Reshaping a nanobody against a Fic protein from Salicibibacter

The surface this nanobody covered on its target, a Fic family protein from Salicibibacter, was a mix of loops and helices. The helices offered a cluster of arginines, while the loops presented exposed backbone, small hydrophobic side chains and scattered aspartates. Nothing was measured in a lab: the structures were computed, and each outcome was called from the predicted quality of the interface.

The target sequence: MIFRVLTKGYITSVVTRPLTECLIRNIHSLILKGIDTDQAGAYRRQDVVITGASHSVTPHLKIADDLEELMRWYTSALENNKGHSIEIAAILHSKFVNIHPFLDGNGRTGRLLMNFELMRAGYLPVIIQVDDRQKYYEALDHAGVNNDYTMLIDMVASLEVGALEKYLELL

The starting nanobody: QVQLVESGGGLVQAGGSLRLSCAASGFPFDDYDMYWYRQAPGKEREWVAAIDDAGRVAEYADSVKGRFTISRDNAKNTVYLQMNSLKPEDTAVYYCYVRYGGEYWGQGTQVTVSA

Co-folded model of the target and the binder:
């Protein structure tokens, strides 16, 4: 829903306000369209496990606290110009998926949040194609285990270059 | 059209193992969380396990934690349920499930655990 508005080829200046926790919950509600109202925008109430990984996601009792910390990091990064916008979008994505706050749709929500920030910062949205999926999963695991976002940042930057090159071909 | 086709069910003795598969098609599988449910005779369908779209995060019903493992292979559009240390109480029809603009269920595969 939000992408349709943001991708009409009149991009970037339409999305001017930073993300908030409230907006994250609203985006999730849209993704769960036609599903149980109690789950849409509602944080999970039970713990989950990471399969085959050497790190863990946020315990369910800490979801609210970890999301508050995420939003403080994000606000600080924007206000203090701490990092390139692509870096901020990639790190935001990784931190969000490692919190894993919802029962369903965390991956789609996380990718929408990344693209929201890219577009707010004046970049085109990116799509992780089938051929890129293995690299994407490796980058997420590396970031989650090592707190090293370099692989994910490099991947998002490459996708953005590709998106910009395609856009220029249409002009 | 969304299609979910389960396989791998059968008859097994208590303490045994089975591996269920669900072949999925008709939707962008890599973007969606996948679920296993089961329905025992005379009971309501109950959730068993979930796995996120990346195959990184799993969740289990308390009754199966430590015994069942959900996994997925996105290159093959397939979800698995490895069931170990099976009990007679695990006897049920097992269903693959996805929410993709609506709810979609497979036909189910029968698992029977004898004492």
């Amino acid at each position: 829903m939000i992408f349709r508005v943001l991708t009409k080829g009149y991009i970037t200046s339409v999305v001017t306000r930073p993300l908030t926790e409230c907006l994250i919950r609203n985006i999730h509600s849209l993704i769960l369209k036609g599903i149980d109202t109690d789950q849409a925008g509602a944080y999970r109430r039970q713990d989950v496990v990471i399969t085959g990984a050497s790190h863990s996601v946020t315990p369910h009792l800490k979801i609210a606290d970890d999301l508050e910390e995420l939003m403080r990091w994000y606000t600080s990064a924007l206000e203090n110009n701490k990092g390139h916008s692509i870096e901020i979008a990639a790190i935001l994505h990784s931190k969000f998926v490692n919190i894993h706050p919802f029962l369903d749709g965390n991956g789609r929500t996380g990718r929408l949040l990344m693209n929201f920030e890219l577009m707010r910062a004046g970049y085109l949205p990116v799509i992780i194609q089938v051929d890129d999926r293995q690299k994407y999963y490796e980058a997420l695991d590396h970031a989650g285990v090592n707190n090293d976002y370099t692989m994910l940042i490099d991947m998002v930057a490459s996708l953005e270059v590709g998106a910009l090159e395609k856009y220029l071909e249409l002009l | 059209q969304v299609q979910l086709v389960e396989s791998g069910g059968g008859l097994v003795q208590a303490g045994g193992s089975l591996r269920l598969s669900c072949a999925a098609s008709g939707f962008p599988f890599d973007d969606y969380d996948m679920y296993w449910y089961r329905q025992a005779p005379g009971k309501e369908r109950e959730w068993v396990a979930a796995i996120d779209d990346a195959g990184r995060v799993a969740e289990y019903a308390d009754s199966v934690k430590g015994r069942f493992t959900i996994s997925r292979d996105n290159a093959k559009n397939t979800v698995y349920l490895q069931m170990n240390s099976l009990k007679p109480e695990d006897t049920a029809v097992y269903y693959c499930y996805v929410r993709y603009g609506g709810e979609y269920w497979g036909q189910g595969t029968q698992v029977t655990v004898s004492a």

Residues are numbered sequentially along each chain, not by an antibody scheme. Every mutation was in the binder, and each variant was built on and compared with the current lead, initially the starting nanobody.

The first variant was G101T, at a CDR3 glycine with no steady target contact. According to the prediction, it made the binder better at holding the target, and it became the current lead. The threonine only grazed the target's I35, so the gain may have come partly from stiffening the loop.

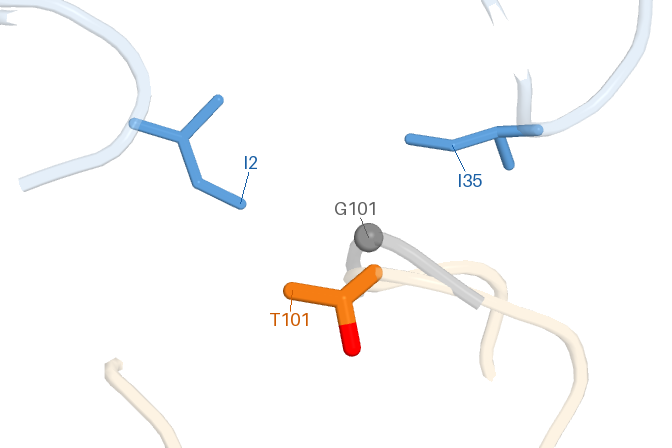
G101T beside the target's I2 and I35, with old side chains in gray, new ones in orange and target residues in blue. The close-ups each come from a single predicted structure, whose polar contacts are dashed; the description keeps to bonds found in a majority of the models.

D31Q changed a CDR1 aspartate that formed salt bridges with the target's R111 and R133 and a backbone hydrogen bond to R108. The mutation was predicted to disfavor binding. Glutamine merely brushed the target's I2, R108 and R111, and the binder's D30 lost its backbone hydrogen bond to R133. The arginine cluster probably needed a negative charge here, which an amide cannot supply.

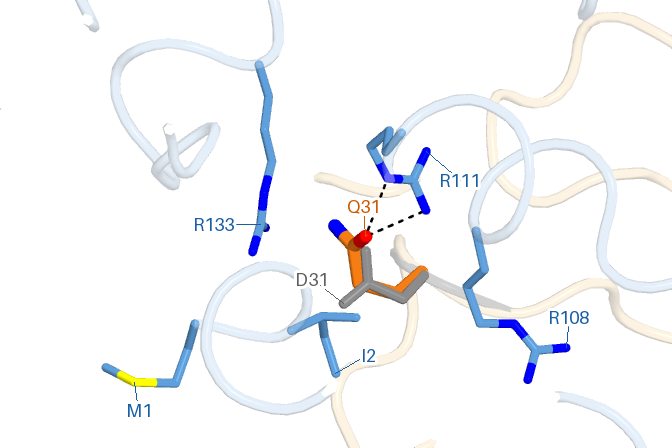
D31Q with the target's R108, R111 and R133.

D33N altered a CDR1 aspartate that hydrogen-bonded to the backbone of the target's G105 and lay against D104, despite their like charges. Binding was expected to weaken sharply, and no reliable pose emerged. Removing a repulsion looks attractive on paper, but the carboxylate may have mattered more as a strong hydrogen-bond acceptor for the target's backbone.

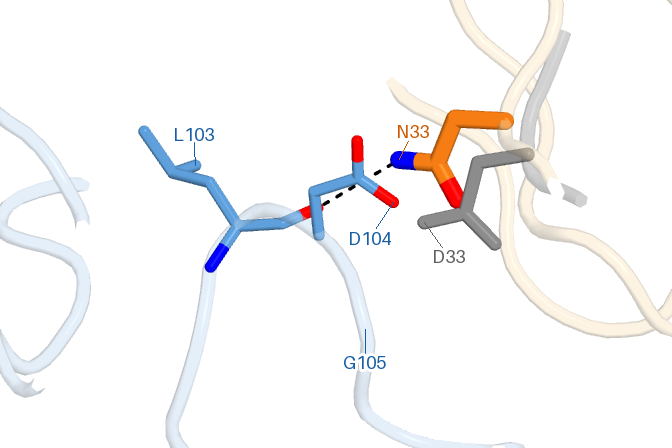
D33N near the target's L103, D104 and G105.

Y32I replaced the CDR1 tyrosine resting on the target's R108. The modelled hold on the target got worse. Isoleucine still touched R108, but tyrosine's flat ring may simply have fitted better against arginine's flat, charged end.

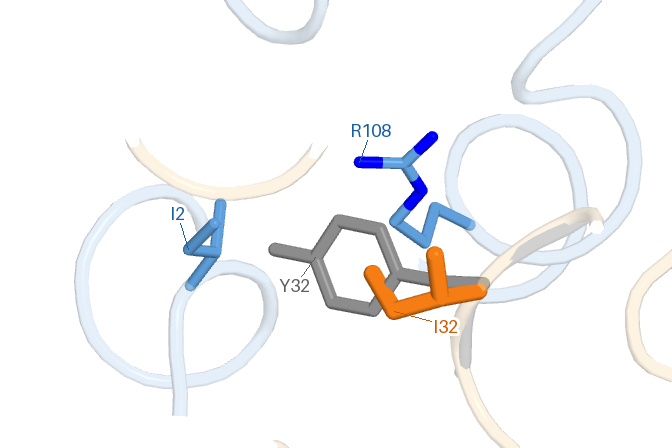
Y32I beside the target's I2 and R108.

The next variant combined D30V, R99K and G102R. The binder's D30 lay against the target's R133 and made a backbone hydrogen bond to it. In CDR3, R99 touched the target's I35 and formed salt bridges with D36 and D104, while G102 had no steady partner. Together the mutations favored binding in the prediction, and all were carried into the current lead. V30 kept the R133 contacts and added the target's V130, K99 preserved the salt bridges, and R102 skimmed I35. Extra hydrophobic contact may have helped, but no single mutation could be credited.

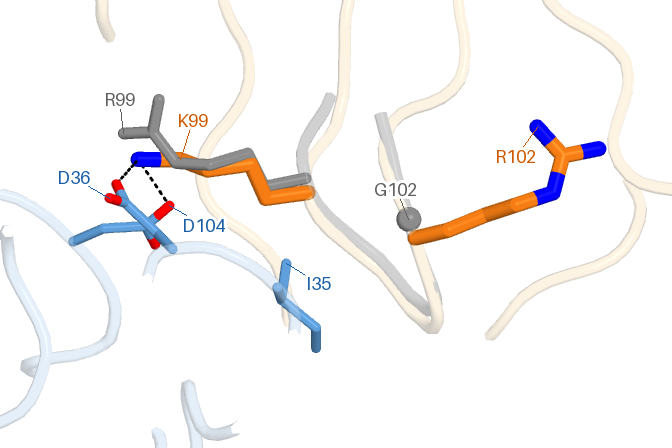
R99K and G102R with the target's I35, D36 and D104.

Y32W, A54L and K99V came next, at residues touching the target's R108, Y137 and the I35, D36 and D104 patch, respectively. Predicted binding fell steeply, and the binder found no dependable placement. Valine could not make lysine's salt bridges, and the larger side chains may have crowded the interface, but their effects could not be separated.

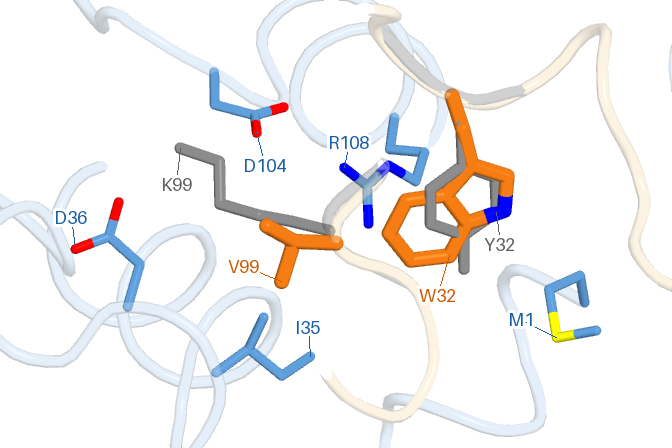
K99V and Y32W laid onto the earlier design's pose, near the target's I35, D36, D104 and R108.

Another variant joined A54D, G55L and T101G. In CDR2, A54 sat against the target's Y137 and G55 made a backbone hydrogen bond to T51, while T101 in CDR3 lightly touched I35. According to the prediction, the binder became much worse at holding the target, with no trustworthy pose. T101G undid an earlier gain, and the CDR2 turn may also have needed its small residues.

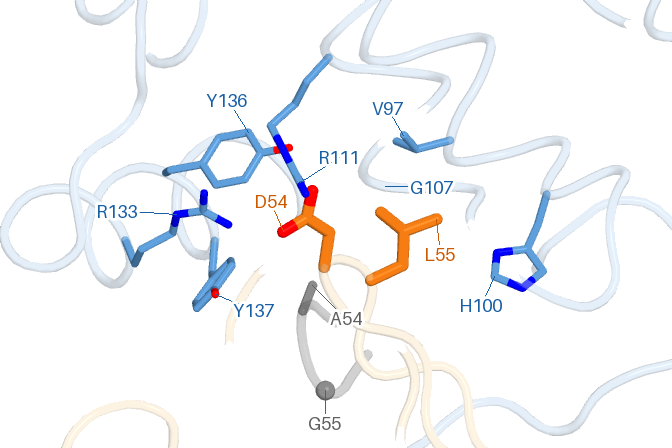
A54D and G55L laid onto the earlier design's pose, near the target's H100, R111, Y136 and Y137.

E59L swapped a CDR2 glutamate that hydrogen-bonded to the target's Q46 and lay against Q46 and V48. It strongly favored binding in the model and joined the current lead. Leucine gave up the hydrogen bond but stayed against both residues. A greasy side chain probably suited V48 better, and it avoided the cost of stripping water from a charge.

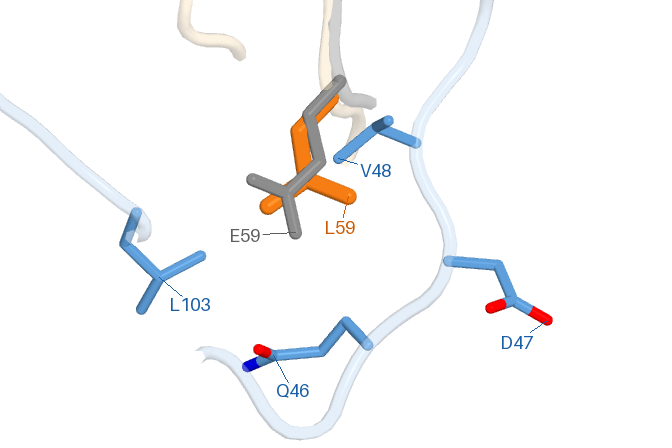
E59L with the target's Q46, D47, V48 and L103.

R56G removed a CDR2 side chain that lay along the target's H55 and L140 and formed a salt bridge with D141, while the residue's backbone bonded to T51. Expected binding weakened greatly, leaving no convincing pose. Glycine could supply neither the charge nor the packing, and its flexibility may also have loosened the backbone pairing.

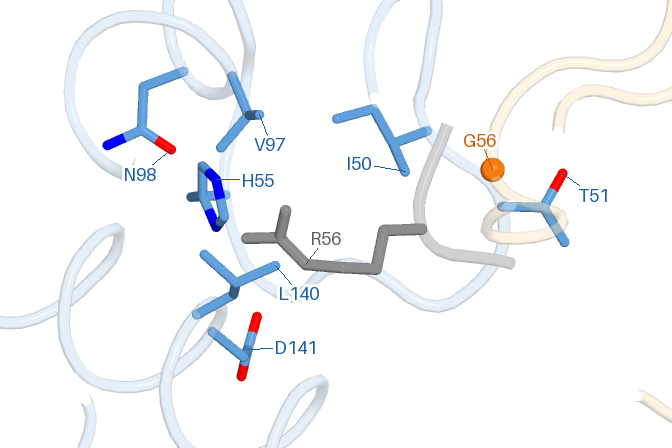
R56G among the target's T51, H55, L140 and D141.

Y100L changed a CDR3 tyrosine that only just reached the target's I35. The prediction had the binder holding the target less well. Leucine made a similarly faint contact, but the binder's K99 no longer nestled against the target's D36. The ring may have helped position that neighboring lysine.

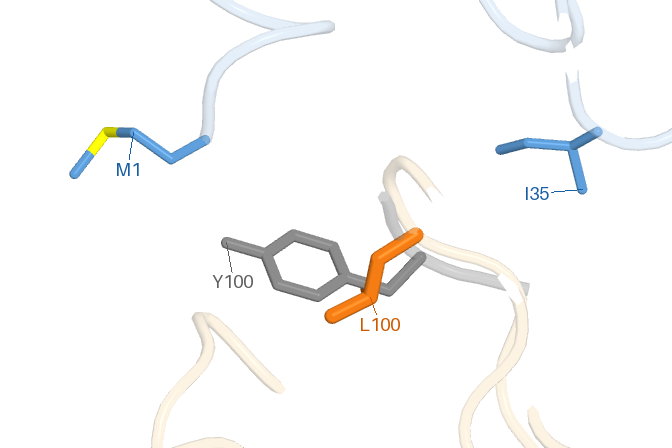
Y100L near the target's M1 and I35.

L59M returned to the leucine lying on the target's Q46 and V48. Its computed influence on binding was about neutral, so the current lead kept leucine. Methionine retained those contacts and also reached the target's L103. Either hydrophobic side chain apparently served, and an added contact did not guarantee a gain.

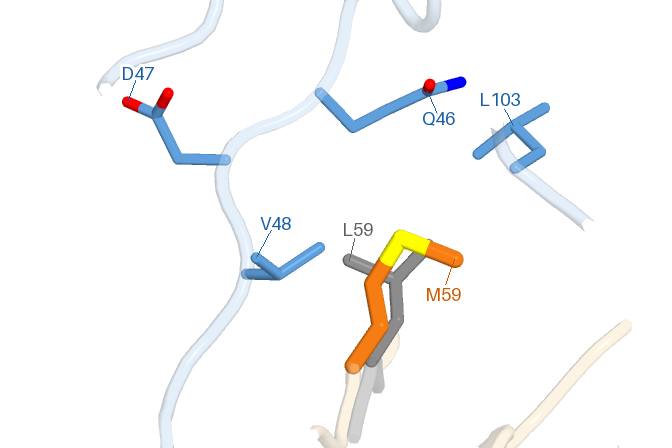
L59M with the target's Q46, V48 and L103.

D33S revisited the aspartate beside the target's D104 and G105. Binding was predicted to weaken severely. Serine hydrogen-bonded to D104 but lost the bond to G105. Elsewhere, the binder's R56 let go of the target's L140 and D141, and K99 stopped resting on D104, although the binder's D53 gained a backbone hydrogen bond to Y137. Together with D33N, this suggested that the carboxylate helped seat the whole binder.

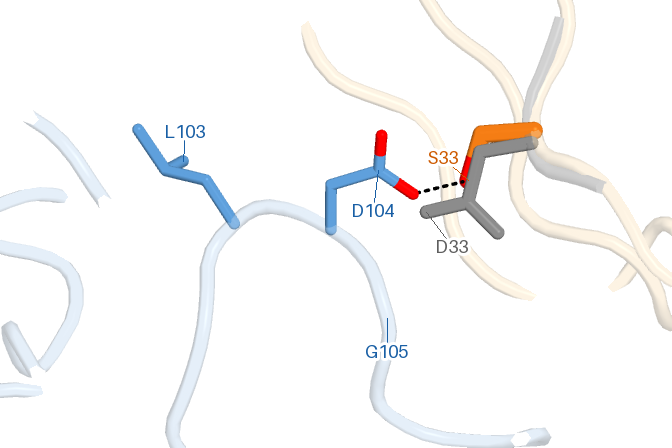
D33S beside the target's L103, D104 and G105.

R56G, V57I and A58L were then tried together. The binder's R56 engaged the target's T51, H55, L140 and D141, its V57 lay on V48 and H100, and A58 paired backbone to backbone with V49. The predicted hold was far poorer, and no pose was credible. R56G alone had done similar damage, so little could be learned about the other mutations.

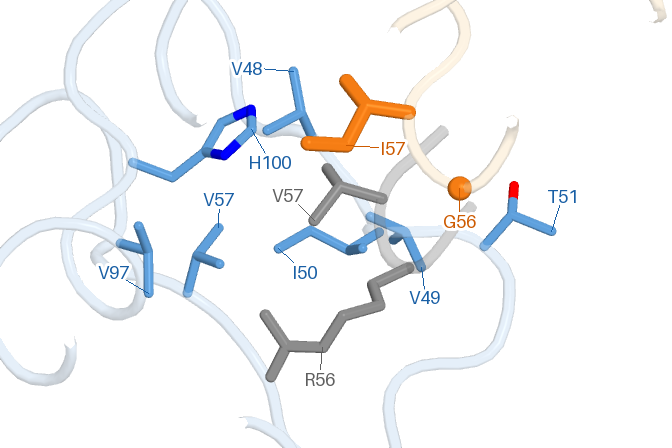
R56G and V57I near the target's V48, V49, T51 and H100.

Y32R put arginine in place of the tyrosine on the target's R108. The model indicated that this disfavored binding. The new side chain still lay against R108 but brought like charges together, and the binder's K99 lost its packing on the target's D104. Repulsion may have contributed, though uncharged isoleucine had also fallen short, pointing to the value of the tyrosine itself.

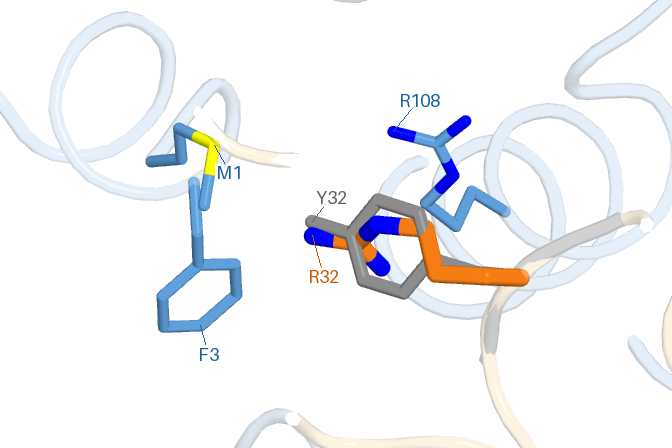
Y32R with the target's M1, F3 and R108.

D33L, G55N and L59I altered the binder's contacts with the target's D104 and G105, with T51, and with Q46 and V48, respectively. Expected binding dropped heavily, and the complex had no well-defined pose. Losing D33 was a likely cause given the single mutations there, but the other changes were never tested alone.

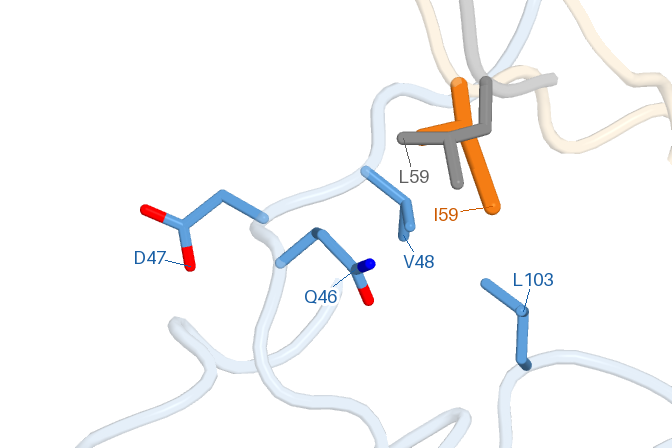
L59I near the target's Q46, V48 and L103.

D53Y replaced a CDR2 aspartate that formed a salt bridge with the target's R111. According to the prediction, the binder held the target far less well. Tyrosine settled against the target's G107, Y136 and Y137 and hydrogen-bonded to Y136, but the salt bridge disappeared, as did the backbone bond from the binder's D31 to R108. The new contacts apparently could not make up for disturbing the arginine cluster.

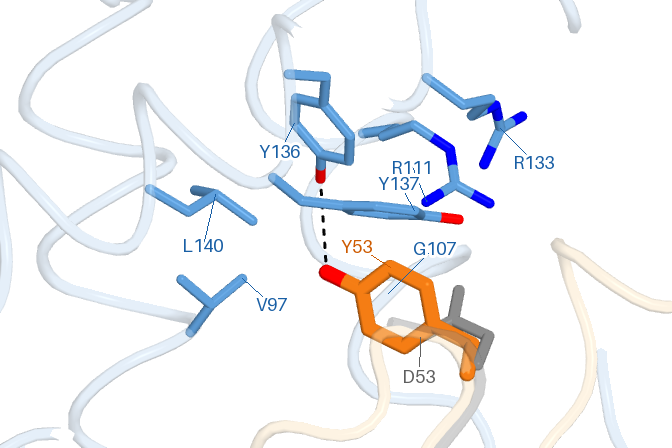
D53Y among the target's G107, R111, Y136 and Y137.

D33L also appeared alongside A54S and T101S. The old residues touched the target's D104 and G105, Y137, and, faintly, I35, respectively. The set strongly disfavored binding in the model and gave no reliable pose. The missing aspartate was again the main suspect, leaving the serines' effects unknown.

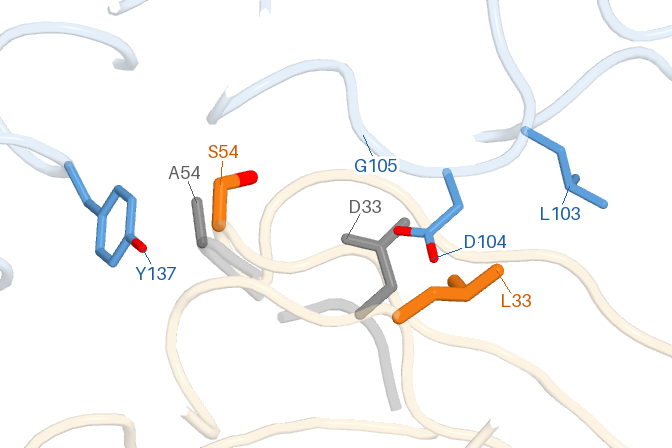
D33L and A54S near the target's D104, G105 and Y137.

The best design overall carried D30V, E59L, R99K, G101T and G102R. It was predicted to bind far better than the starting nanobody, with a confidently modelled interface.

Its sequence: QVQLVESGGGLVQAGGSLRLSCAASGFPFVDYDMYWYRQAPGKEREWVAAIDDAGRVALYADSVKGRFTISRDNAKNTVYLQMNSLKPEDTAVYYCYVKYTREYWGQGTQVTVSA

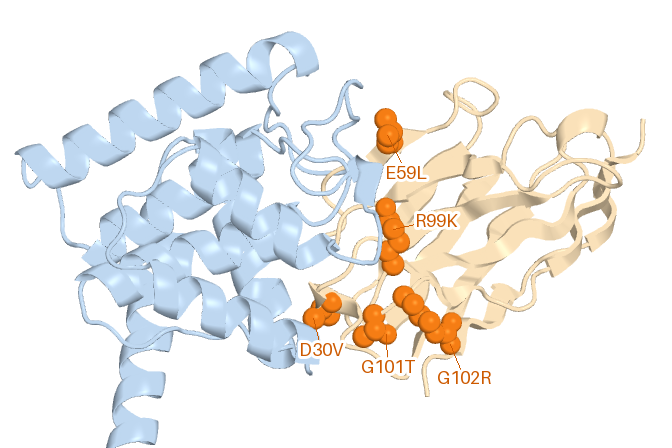
The final complex, with the target in pale blue, the binder in pale orange and side chains that differ from the start as orange spheres.

The predictions favored a binder that met the target's R111 and R133 with aspartates at 31 and 53, and R108 with tyrosine at 32. They favored aspartate at 33 against the target's G105 backbone, even with D104 close by. On the positive side, R56 reached the target's D141, and lysine or arginine at 99 paired with D36 and D104. Binder position 59 did best with leucine or methionine over the target's V48, next to the CDR2 backbone pairing with V49 and T51. In CDR3, Y100 and T101 were preferred despite their faint contacts.

The changes to avoid, by these predictions, were neutralizing the binder's D31, D33 or D53, cutting back R56, and trading Y32 or Y100 for the non-aromatic residues tried. New contacts did not repay the loss of those charged anchors, while the clearest predicted gain came from giving a hydrophobic spot on the target a hydrophobic partner.